Researcher: The target is a uracil-DNA glycosylase-like domain-containing protein from Sphingomonadaceae.

Target sequence: MTSIPNTTFADRVIDFYNSFEKFAWTDGELALVSPVGNERRQAAFEKFCHKFYHDNNDRVFCLGINPSRVRNSSTGVPYTDGFALENTCEIQNDFSKSRELSSIFFNKAVEHFGGAEEFYKSFYPGAVFPLSILSSKKYCNYYDSNVPEKVREMIPEMLQEQCKIGSNRRLIIIGSGDNAKHLGRLNDELGLFDWVEILEHPRYIMQYKSKDLETYLEKYVGVFKKAVGV

Starting nanobody, numbered sequentially along the chain: QVQLQESGGGLVQAGGSLRLSCAASGRTDSINAMGWFRQAPGKEREFVAAVGGLFGSTYNADSVKGRFTISRDNAKNTVSLQMNSLKPEDTAVYYCAAGRALYLTEKRYAYWGQGTQVTVSS

The predicted pose of the binder on its target:
Amino acid sequence: MTSIPNTTFADRVIDFYNSFEKFAWTDGELALVSPVGNERRQAAFEKFCHKFYHDNNDRVFCLGINPSRVRNSSTGVPYTDGFALENTCEIQNDFSKSRELSSIFFNKAVEHFGGAEEFYKSFYPGAVFPLSILSSKKYCNYYDSNVPEKVREMIPEMLQEQCKIGSNRRLIIIGSGDNAKHLGRLNDELGLFDWVEILEHPRYIMQYKSKDLETYLEKYVGVFKKAVGV
Amino acid sequence: QVQLQESGGGLVQAGGSLRLSCAASGRTDSINAMGWFRQAPGKEREFVAAVGGLFGSTYNADSVKGRFTISRDNAKNTVSLQMNSLKPEDTAVYYCAAGRALYLTEKRYAYWGQGTQVTVSS
């Protein structure tokens, strides 16, 4: 019997995401797709985790909705396109350098906070439902009415398991509409977080509020500083 | 459509051990959480432990951490609660419960056993 090795925050994140293979399935018109479900994305995700999460510090959780449609250009790293992975995270990669809107905004906020190394030692970006949801090949949010209840029924256990990675019980909800409503209600029942802030989703900001971008960046950075006590 | 049958309760001296079992039957395909609650005389029913169907994750109330272990036997469709280092304060009726999702509050569990008495004497 081999000894169980000591685990880091990185190891626990990687193990959590690796478990998605048993949940990545298709049932008629519904597909649940792992954001790290191929060799390229898995390798990039692990390199990211080992670079920024190689410790046992608890972190503020930043929870979005669920991953967008997984594409060949997807890196598997939340809110991080190939350009941001190379330039903000300083991780060399062969992913497309085309810019994704959420990545542009989120990584500008990371840079304004103090850069990736400073940010990721205190923050863990993730999602309430960390699998991409396709219904009839169409991307869905976990709270959309056409998503079967059996998908939402996974969330209580998945969220509790995600918190075991190393939550410091502080939550930033990414998405001020239905995500805030559903995650807020879930937290009322599960008691996982004692401090909660809500921010508009980066995609919403980039699509509808681009004239006010600096204001939203300042709001994001202000909430980040508040979450870590500065 | 789900029936839960507890077994293994009884009288035990303080410091002793008991193992509770709960067999699930009927339409169990929608069950993603099973657990144990207990109710002492004059008190509200309280959460003891639960196990999830997705990750096999276990959760224990603070009052029983390190002493009680919940486990699930998929082959026999049973959930067990190993109770060690028992204290008089553990005296209660223990109820098996099952639900569609892993919550820690009784209102989310739709199916309940009849309960089994555990009595810990000093």
């Amino acid at each position: 019997m081999t000894s169980i090795p000591n685990t880091t925050f990185a190891d626990r994140v990687i193990d959590f995401y690796n478990s998605f293979e048993k949940f990545a399935w298709t049932d008629g018109e519904l597909a649940l797709v792992s954001p790290v479900g191929n060799e390229r994305r898995q390798a990039a995700f692990e390199k990211f985790c080992h670079k920024f999460y190689h410790d046992n510090n608890d972190r503020v959780f930043c929870l979005g909705i669920n991953p967008s449609r997984v594409r060949n250009s997807s890196t598997g790293v939340p809110y991080t396109d190939g350009f941001a992975l190379e330039n903000t995270c300083e991780i060399q990669n062969d992913f497309s350098k085309s810019r994704e809107l959420s990545s542009i905004f989120f990584n500008k906020a990371v840079e304004h906070f103090g850069g990736a190394e400073e940010f990721y030692k205190s923050f863990y970006p993730g999602a309430v439902f960390p699998l991409s949801i396709l219904s009839s090949k169409k991307y869905c949010n976990y709270y959309d009415s056409n998503v079967p209840e059996k998908v939402r029924e996974m969330i209580p256990e998945m969220l509790q398991e995600q918190c075991k990675i190393g939550s410091n019980r502080r939550l930033i909800i990414i998405g001020s509409g239905d995500n805030a409503k559903h995650l807020g209600r879930l937290n009322d029942e599960l008691g996982l977080f004692d401090w909660v802030e809500i921010l508009e989703h980066p995609r919403y900001i980039m699509q509808y509020k681009s004239k006010d971008l600096e204001t939203y960046l300042e709001k994001y950075v202000g909430v980040f500083k508040k979450a870590v006590g500065v | 459509q789900v029936q839960l049958q507890e077994s293994g309760g009884g009288l035990v001296q303080a410091g002793g051990s008991l193992r509770l079992s709960c067999a699930a039957s009927g339409r169990t395909d929608s069950i993603n959480a099973m657990g144990w609650f207990r109710q002492a005389p004059g008190k509200e029913r309280e959460f003891v432990a639960a196990v999830g169907g997705l990750f096999g994750s276990t959760y224990n109330a603070d009052s029983v951490k390190g002493r009680f272990t919940i486990s699930r036997d998929n082959a026999k469709n049973t959930v067990s609660l190993q109770m060690n280092s028992l204290k008089p304060e553990d005296t209660a009726v223990y109820y098996c419960a099952a639900g569609r999702a892993l919550y820690l509050t009784e209102k989310r569990y739709a199916y309940w056993g009849q309960g089994t008495q555990v009595t810990v004497s000093s």

Modeller: Every structure and outcome here is a computational prediction, and none comes from an assay.

Researcher: What happens with L54F in the nanobody's CDR2 and L102K in its CDR3?

Modeller: The design ranks far worse than the start and has no reliable pose. In the parent, L54 lies against target F23, M154 and E157, while L102 rests on E157 and hydrogen bonds to Q160 through its backbone. A rigid ring may crowd the first site, or a charge may suit the second poorly.

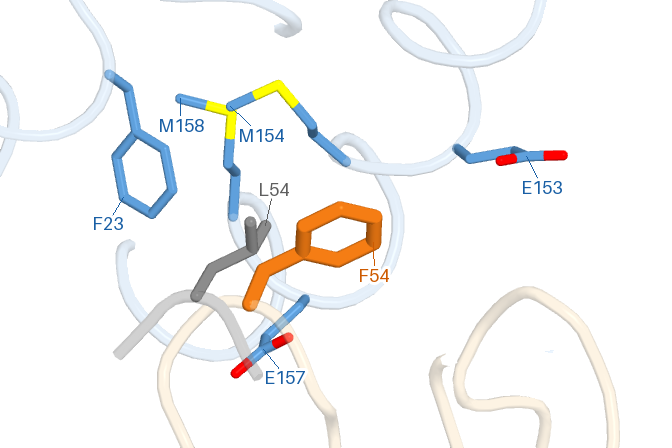
L54F near target F23, M154 and E157, with the old side chain gray, the new one orange and target residues blue. The close-ups each come from a single predicted structure, whose polar contacts are dashed; a bond that most other predictions lack is treated as absent in the text.

Researcher: And L54Y and S57N in CDR2, with Y103F in CDR3?

Modeller: That combination is computed to be strongly unfavorable, and its placement is uncertain. It puts another ring at 54, lengthens the serine that hydrogen bonds to target E161, and removes the hydroxyl from a ring lying on target P156, L186 and E189. No single mutation can be blamed.

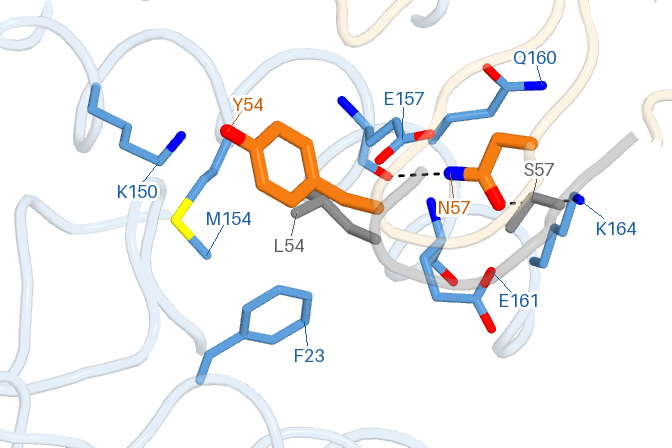
L54Y and S57N beside target F23, M154, E157 and E161.

Researcher: How does F55R in CDR2 fare alongside R108H in CDR3?

Modeller: It ranks far worse, with no dependable binding mode. The parent's F55 nestles among target S19, F23, E157, M158 and E161, and its R108 forms a salt bridge with E189. Despite the nearby glutamates, arginine probably replaces that ring's packing poorly, and a shorter, mostly neutral histidine is unlikely to keep the bridge.

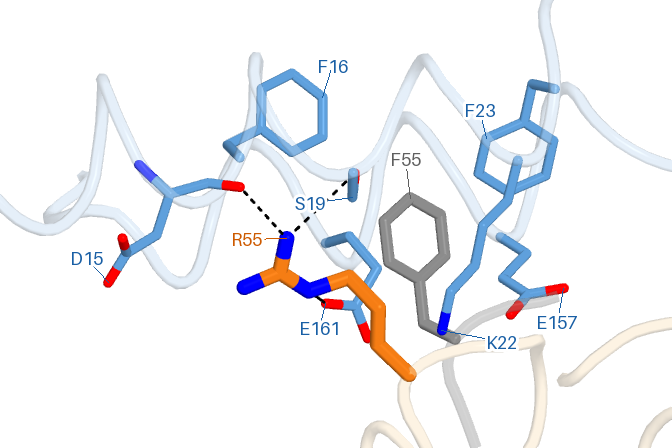
F55R among target S19, F23, E157 and E161.

Researcher: What about G56S and Y59P, both in CDR2?

Modeller: The pair is computed to be highly unfavorable, and the nanobody finds no convincing position. G56 only grazes target E157, but glycine may permit a turn that serine resists. Proline removes the ring that Y59 lays against target Q160 and K164, and could also distort the backbone.

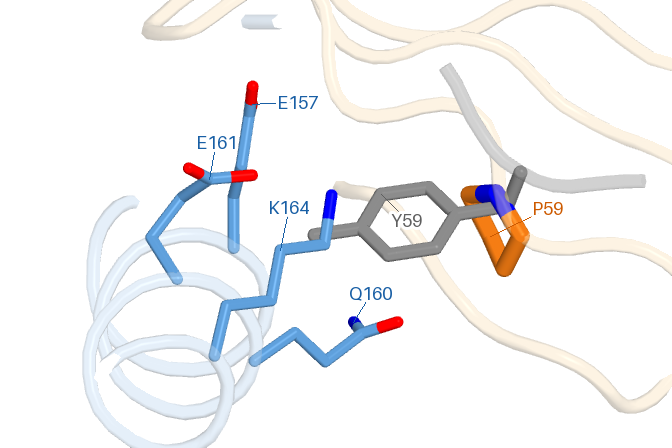
Y59P near target Q160, E161 and K164.

Researcher: Suppose that loop takes S57K and Y59W.

Modeller: The design ranks far below the parent, without a trustworthy pose. Lysine might seem a good partner for target E161, but it is much longer than the serine bonded there. Tryptophan also adds bulk beside target Q160 and K164, so crowding is plausible.

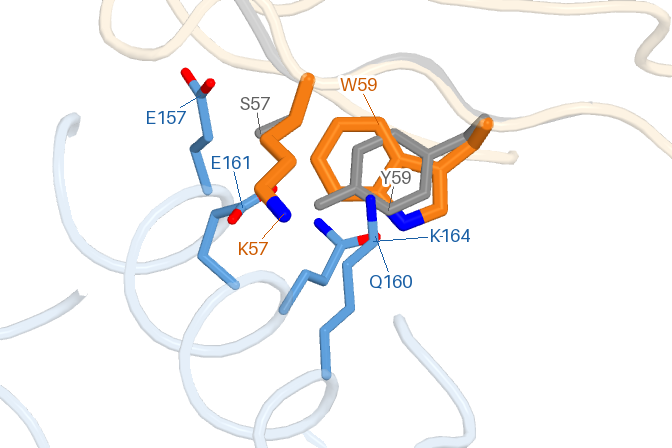
S57K and Y59W laid onto the parent's pose, near target Q160, E161 and K164.

Researcher: What do G52S and S57T do in CDR2?

Modeller: They are computed to be very unfavorable, leaving the complex poorly defined. G52 only brushes target E157, and threonine keeps a hydroxyl like the one S57 offers to target E161. The contacts don't explain so large a drop, though the loop may have little spare room.

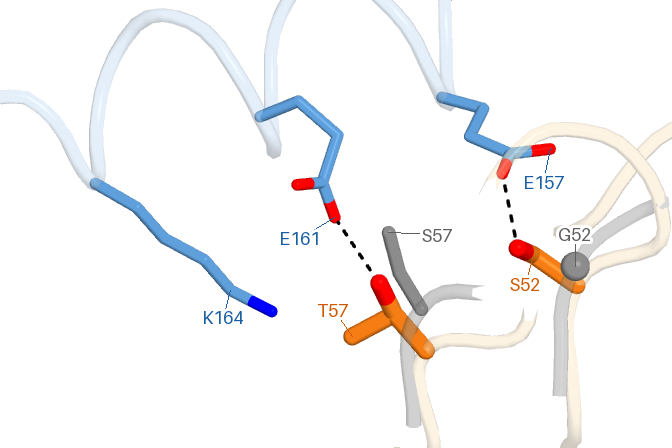
G52S and S57T near target E157 and E161.

Researcher: And A33S in CDR1, combined with G52S and Y103F?

Modeller: This ranks far worse too, and no firm pose emerges. A33 has no lasting contact with the target, and phenylalanine keeps the ring that covers target P156 and L186. Both designs containing G52S fall sharply, which casts suspicion on it without isolating it.

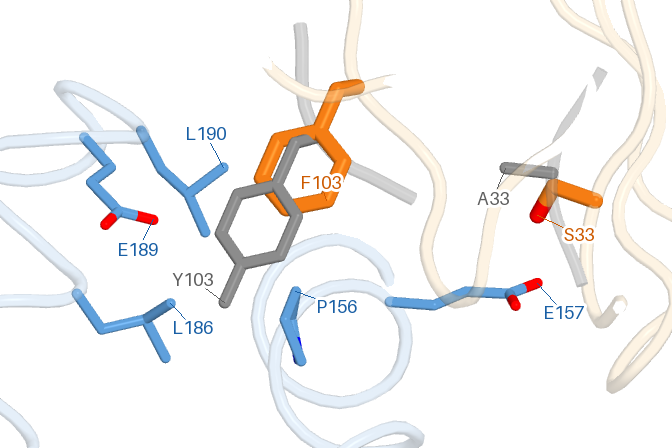
Y103F and A33S, with target P156, L186 and E189.

Researcher: What comes of G53L in CDR2 with L104Y in CDR3?

Modeller: The design ranks better and becomes the parent, carrying both mutations forward. L104 hardly reaches target Q160, whereas Y104 hydrogen bonds to it and leans on target L190. Tyrosine suits such a mixed site, offering a polar group and a broad nonpolar face. L53 only skims target E157, losing glycine's backbone hydrogen bond in this model. That makes Y104 the likelier source of the gain, although the two aren't separated.

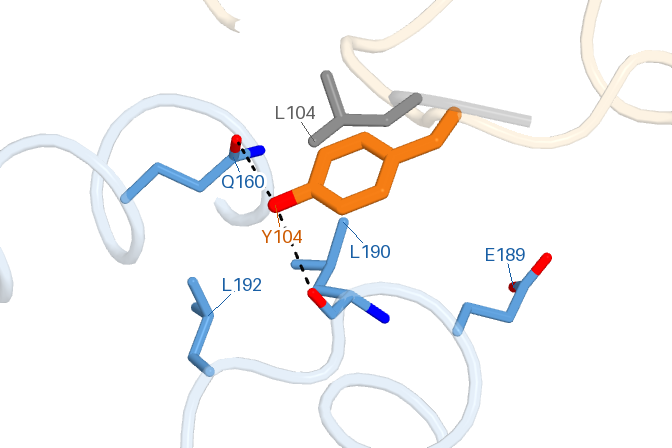
L104Y beside target Q160, E189 and L190.

Researcher: How about G52D, L54Y and F55L together in CDR2?

Modeller: They are computed to be strongly unfavorable, with no credible docked arrangement. Aspartate brings a negative charge close to target E157. Tyrosine enlarges the side chain against target F23 and M154, while leucine shrinks the one against F23 and M158. Any of these could unsettle the loop.

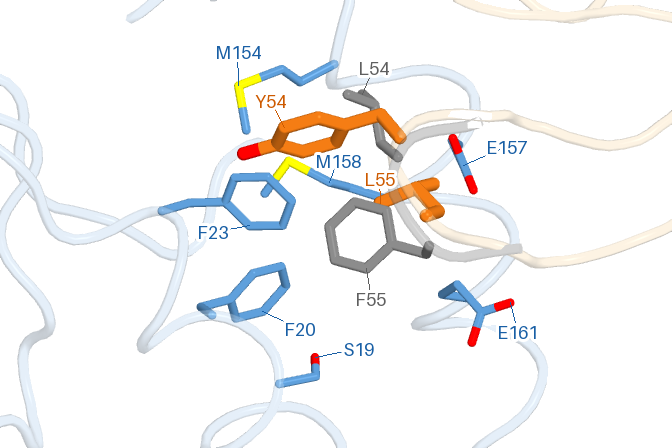
L54Y and F55L laid onto the parent's pose, near target F23, M154, E157 and M158.

Researcher: What is the result of S57G in CDR2 and A101S in CDR3?

Modeller: The pair is computed to be favorable, and both pass into the new parent. In the outgoing parent, S57 hydrogen bonds to target E157 and E161. Glycine gives that up, and G56 loses a backbone bond to E157. In exchange, F55 reaches target F16, and Y59 bonds to E161 and settles against K164. Meanwhile, A101 simply rests on target E153 and P156, whereas the S101 hydroxyl can bond to the E153 backbone. Removing a side chain may let its neighbors seat better, though either mutation could drive the gain.

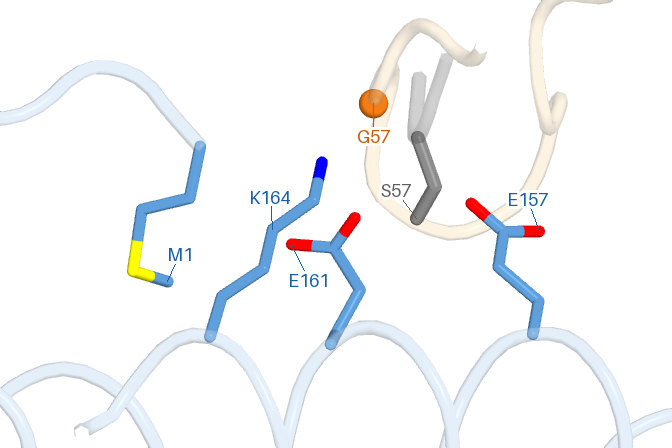
S57G near target E157, E161 and K164.

Researcher: What about L102F and Y103W in CDR3?

Modeller: The design ranks far worse. F102 lies on target Q160 and L190, giving up leucine's contact with E157 and its backbone bond to Q160. W103 keeps target P156, L186 and E189 but loses the parent's contact with L190. Although G56 regains its bond to E157, S101 loses its bond to E153, L54 its packing on E157, and F55 its reach to F16. The larger rings seem to shift both loops.

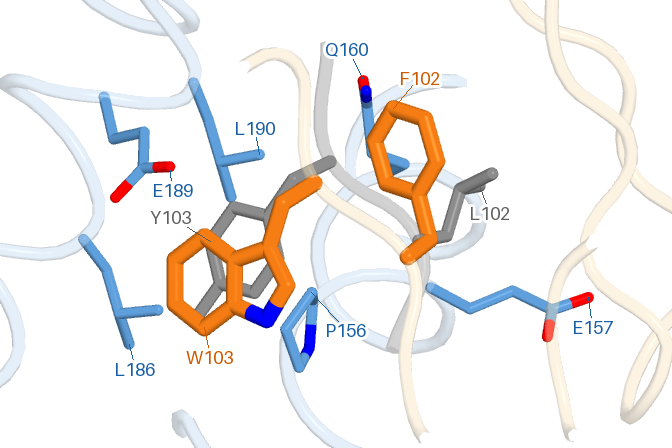
L102F and Y103W against target P156, Q160, L186 and L190.

Researcher: And restoring serine with G57S, together with Y103L and Y104L?

Modeller: That is computed to be unfavorable. S57 recovers its hydrogen bonds to target E157 and E161, and G56, T58 and Y59 gain others, but F55 leaves target F16 and Y59 loses E161 and K164. L103 no longer reaches target L186. L104 gives up tyrosine's bond to Q160, instead touching L190 and bonding to E189 through its backbone. Extra hydrogen bonds apparently don't make up for the lost aromatic contacts.

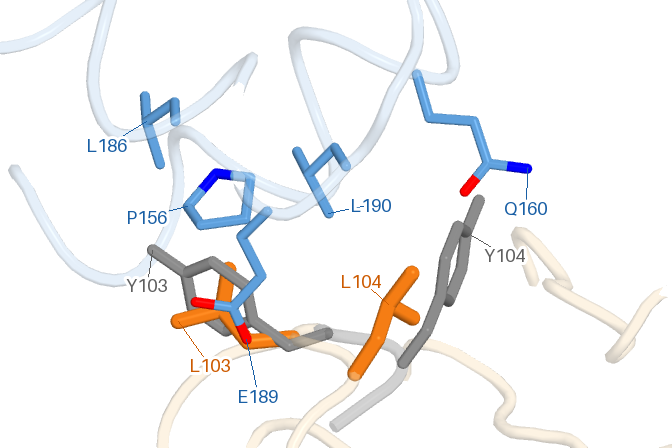
Y103L and Y104L near target P156, Q160, L186 and L190.

Researcher: Where do Y103F and A110D, both in CDR3, leave things?

Modeller: The design ranks about the same, so the parent stays. F103 covers target P156, L186, E189 and L190 just as tyrosine does, and position 110 has no steady target contact with either side chain. G56 gains a backbone bond to target E157, and S101 touches P156. The hydroxyl at 103 looks dispensable, which suggests the earlier designs with Y103F suffered from their other mutations.

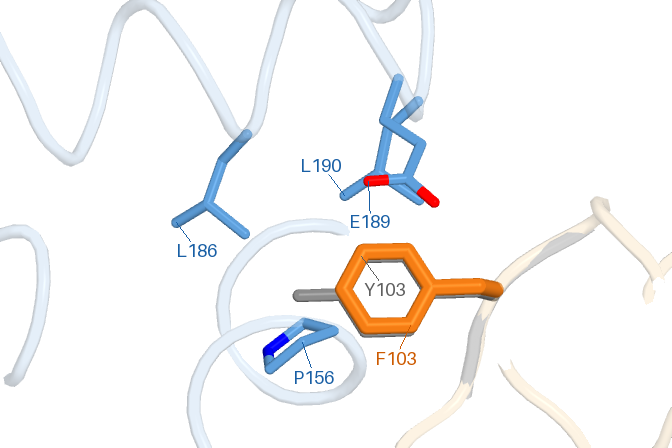
Y103F against target P156, L186, E189 and L190.

Researcher: What if F55K is paired with Y103I?

Modeller: The pair ranks far worse, and the pose becomes unreliable. Lysine puts a flexible, charged chain where F55 meets target F16, F23 and M158, probably a costly place to bury a charge. Isoleucine removes the flat ring over target P156 and L186, so both loops may lose their grip.

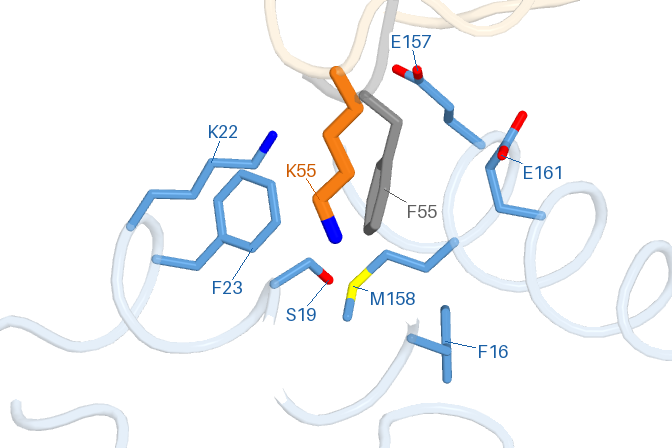
F55K laid onto the parent's pose, among target F16, F23, E157 and M158.

Researcher: How does L53A in CDR2 do with Y103F and E106P in CDR3?

Modeller: This is computed to be favorable, and all three enter the new parent. A53 keeps a backbone bond to target E157 that L53 shows in the outgoing parent, F103 keeps tyrosine's contacts, and position 106 stays off the target. L54 even loses its backbone bond to target K22, so the contacts don't account for the gain. Proline might stiffen CDR3, losing the glutamate might help near an acidic surface, or alanine might fit CDR2 more easily.

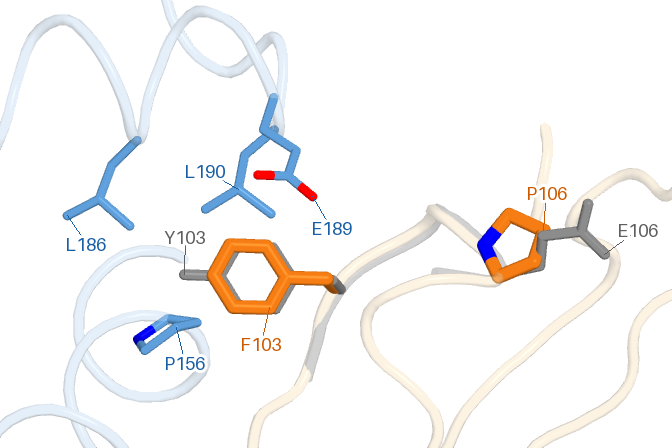
Y103F and E106P, with target P156, L186, E189 and L190.

Researcher: What about F55T and G56Y in CDR2, plus S101H in CDR3?

Modeller: The design ranks far worse and can't be placed with confidence. Threonine is probably too small to fill F55's site by target F16, F23 and M158. Tyrosine adds bulk where glycine sits beside target E157, and histidine replaces the small hydroxyl bonded to the target E153 backbone.

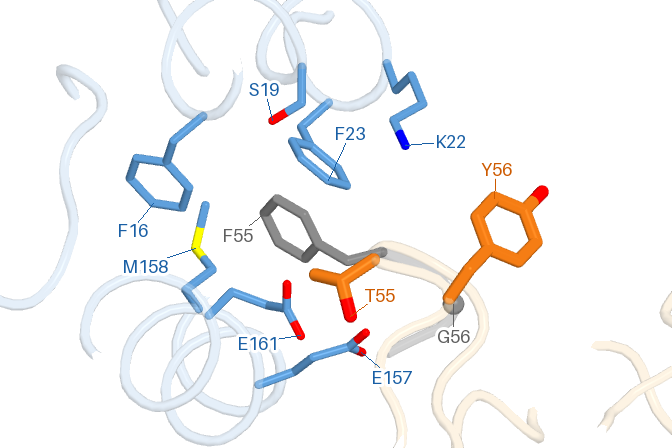
F55T and G56Y laid onto the parent's pose, near target F16, F23, E157 and M158.

Researcher: And L54M in CDR2 with F103I in CDR3?

Modeller: They are computed to be strongly unfavorable. M54 keeps target M154 and E157, including the backbone bond, but loses F23. I103 keeps target P156, E189 and L190 but misses L186, as leucine does at that position. The parent's T105 also loses its hydrogen bond to target E189. Both new side chains are hydrophobic, so shape seems to matter as well as greasiness.

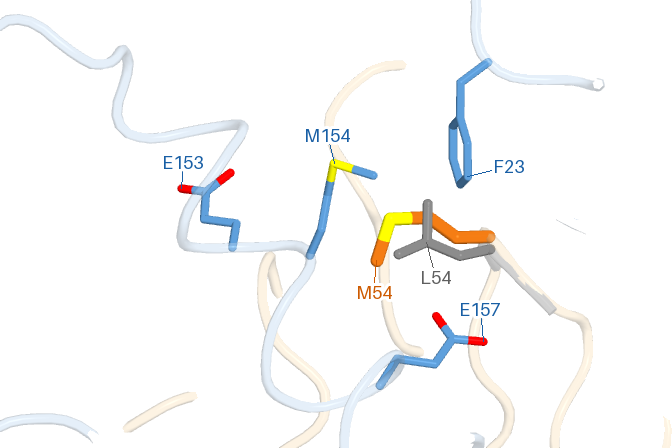
L54M beside target F23, M154 and E157.

Researcher: Which design is best overall?

Modeller: The one formed by L53A, Y103F and E106P. Relative to the start, it carries G53A, S57G, A101S, Y103F, L104Y and E106P. It ranks far better than the start, and its predicted interface is confident.

Its sequence is: QVQLQESGGGLVQAGGSLRLSCAASGRTDSINAMGWFRQAPGKEREFVAAVGALFGGTYNADSVKGRFTISRDNAKNTVSLQMNSLKPEDTAVYYCAAGRSLFYTPKRYAYWGQGTQVTVSS

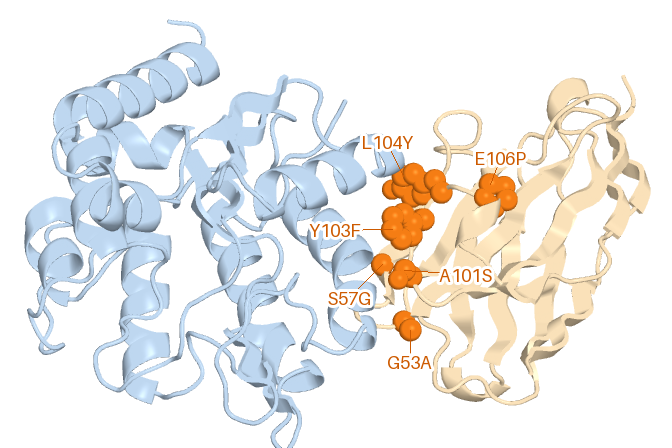
The final complex, with the target pale blue, the nanobody pale orange and side chains that differ from the start as orange spheres.

Researcher: So what does this target want from a binder?

Modeller: The predictions favor well-fitted hydrophobic side chains on its helices, supported by hydrogen bonds. In CDR2, that means leucine at 54 against target F23 and M154, and phenylalanine at 55 against F16, F23 and M158. The backbone from 53 to 55 bonds to target E157. Glycine is favored at 52, 56 and 57, and tyrosine at 59 spans target Q160, E161 and K164.

In CDR3, they favor serine at 101 for the target E153 backbone, leucine at 102 against E157, and phenylalanine or tyrosine at 103 over P156, L186 and L190. Tyrosine at 104 links target Q160 and L190, while T105 and R108 engage E189, and proline fits at 106, off the interface.

The predictions argue against replacing L54 or F55, adding bulk at 52, 56 or 57, changing L102 to lysine or phenylalanine, and using tryptophan or an aliphatic residue at 103. Designs that aim new positive charges at the glutamate-rich face also rank worse. Because every design changes several residues at once, each of these preferences is an inference from combinations.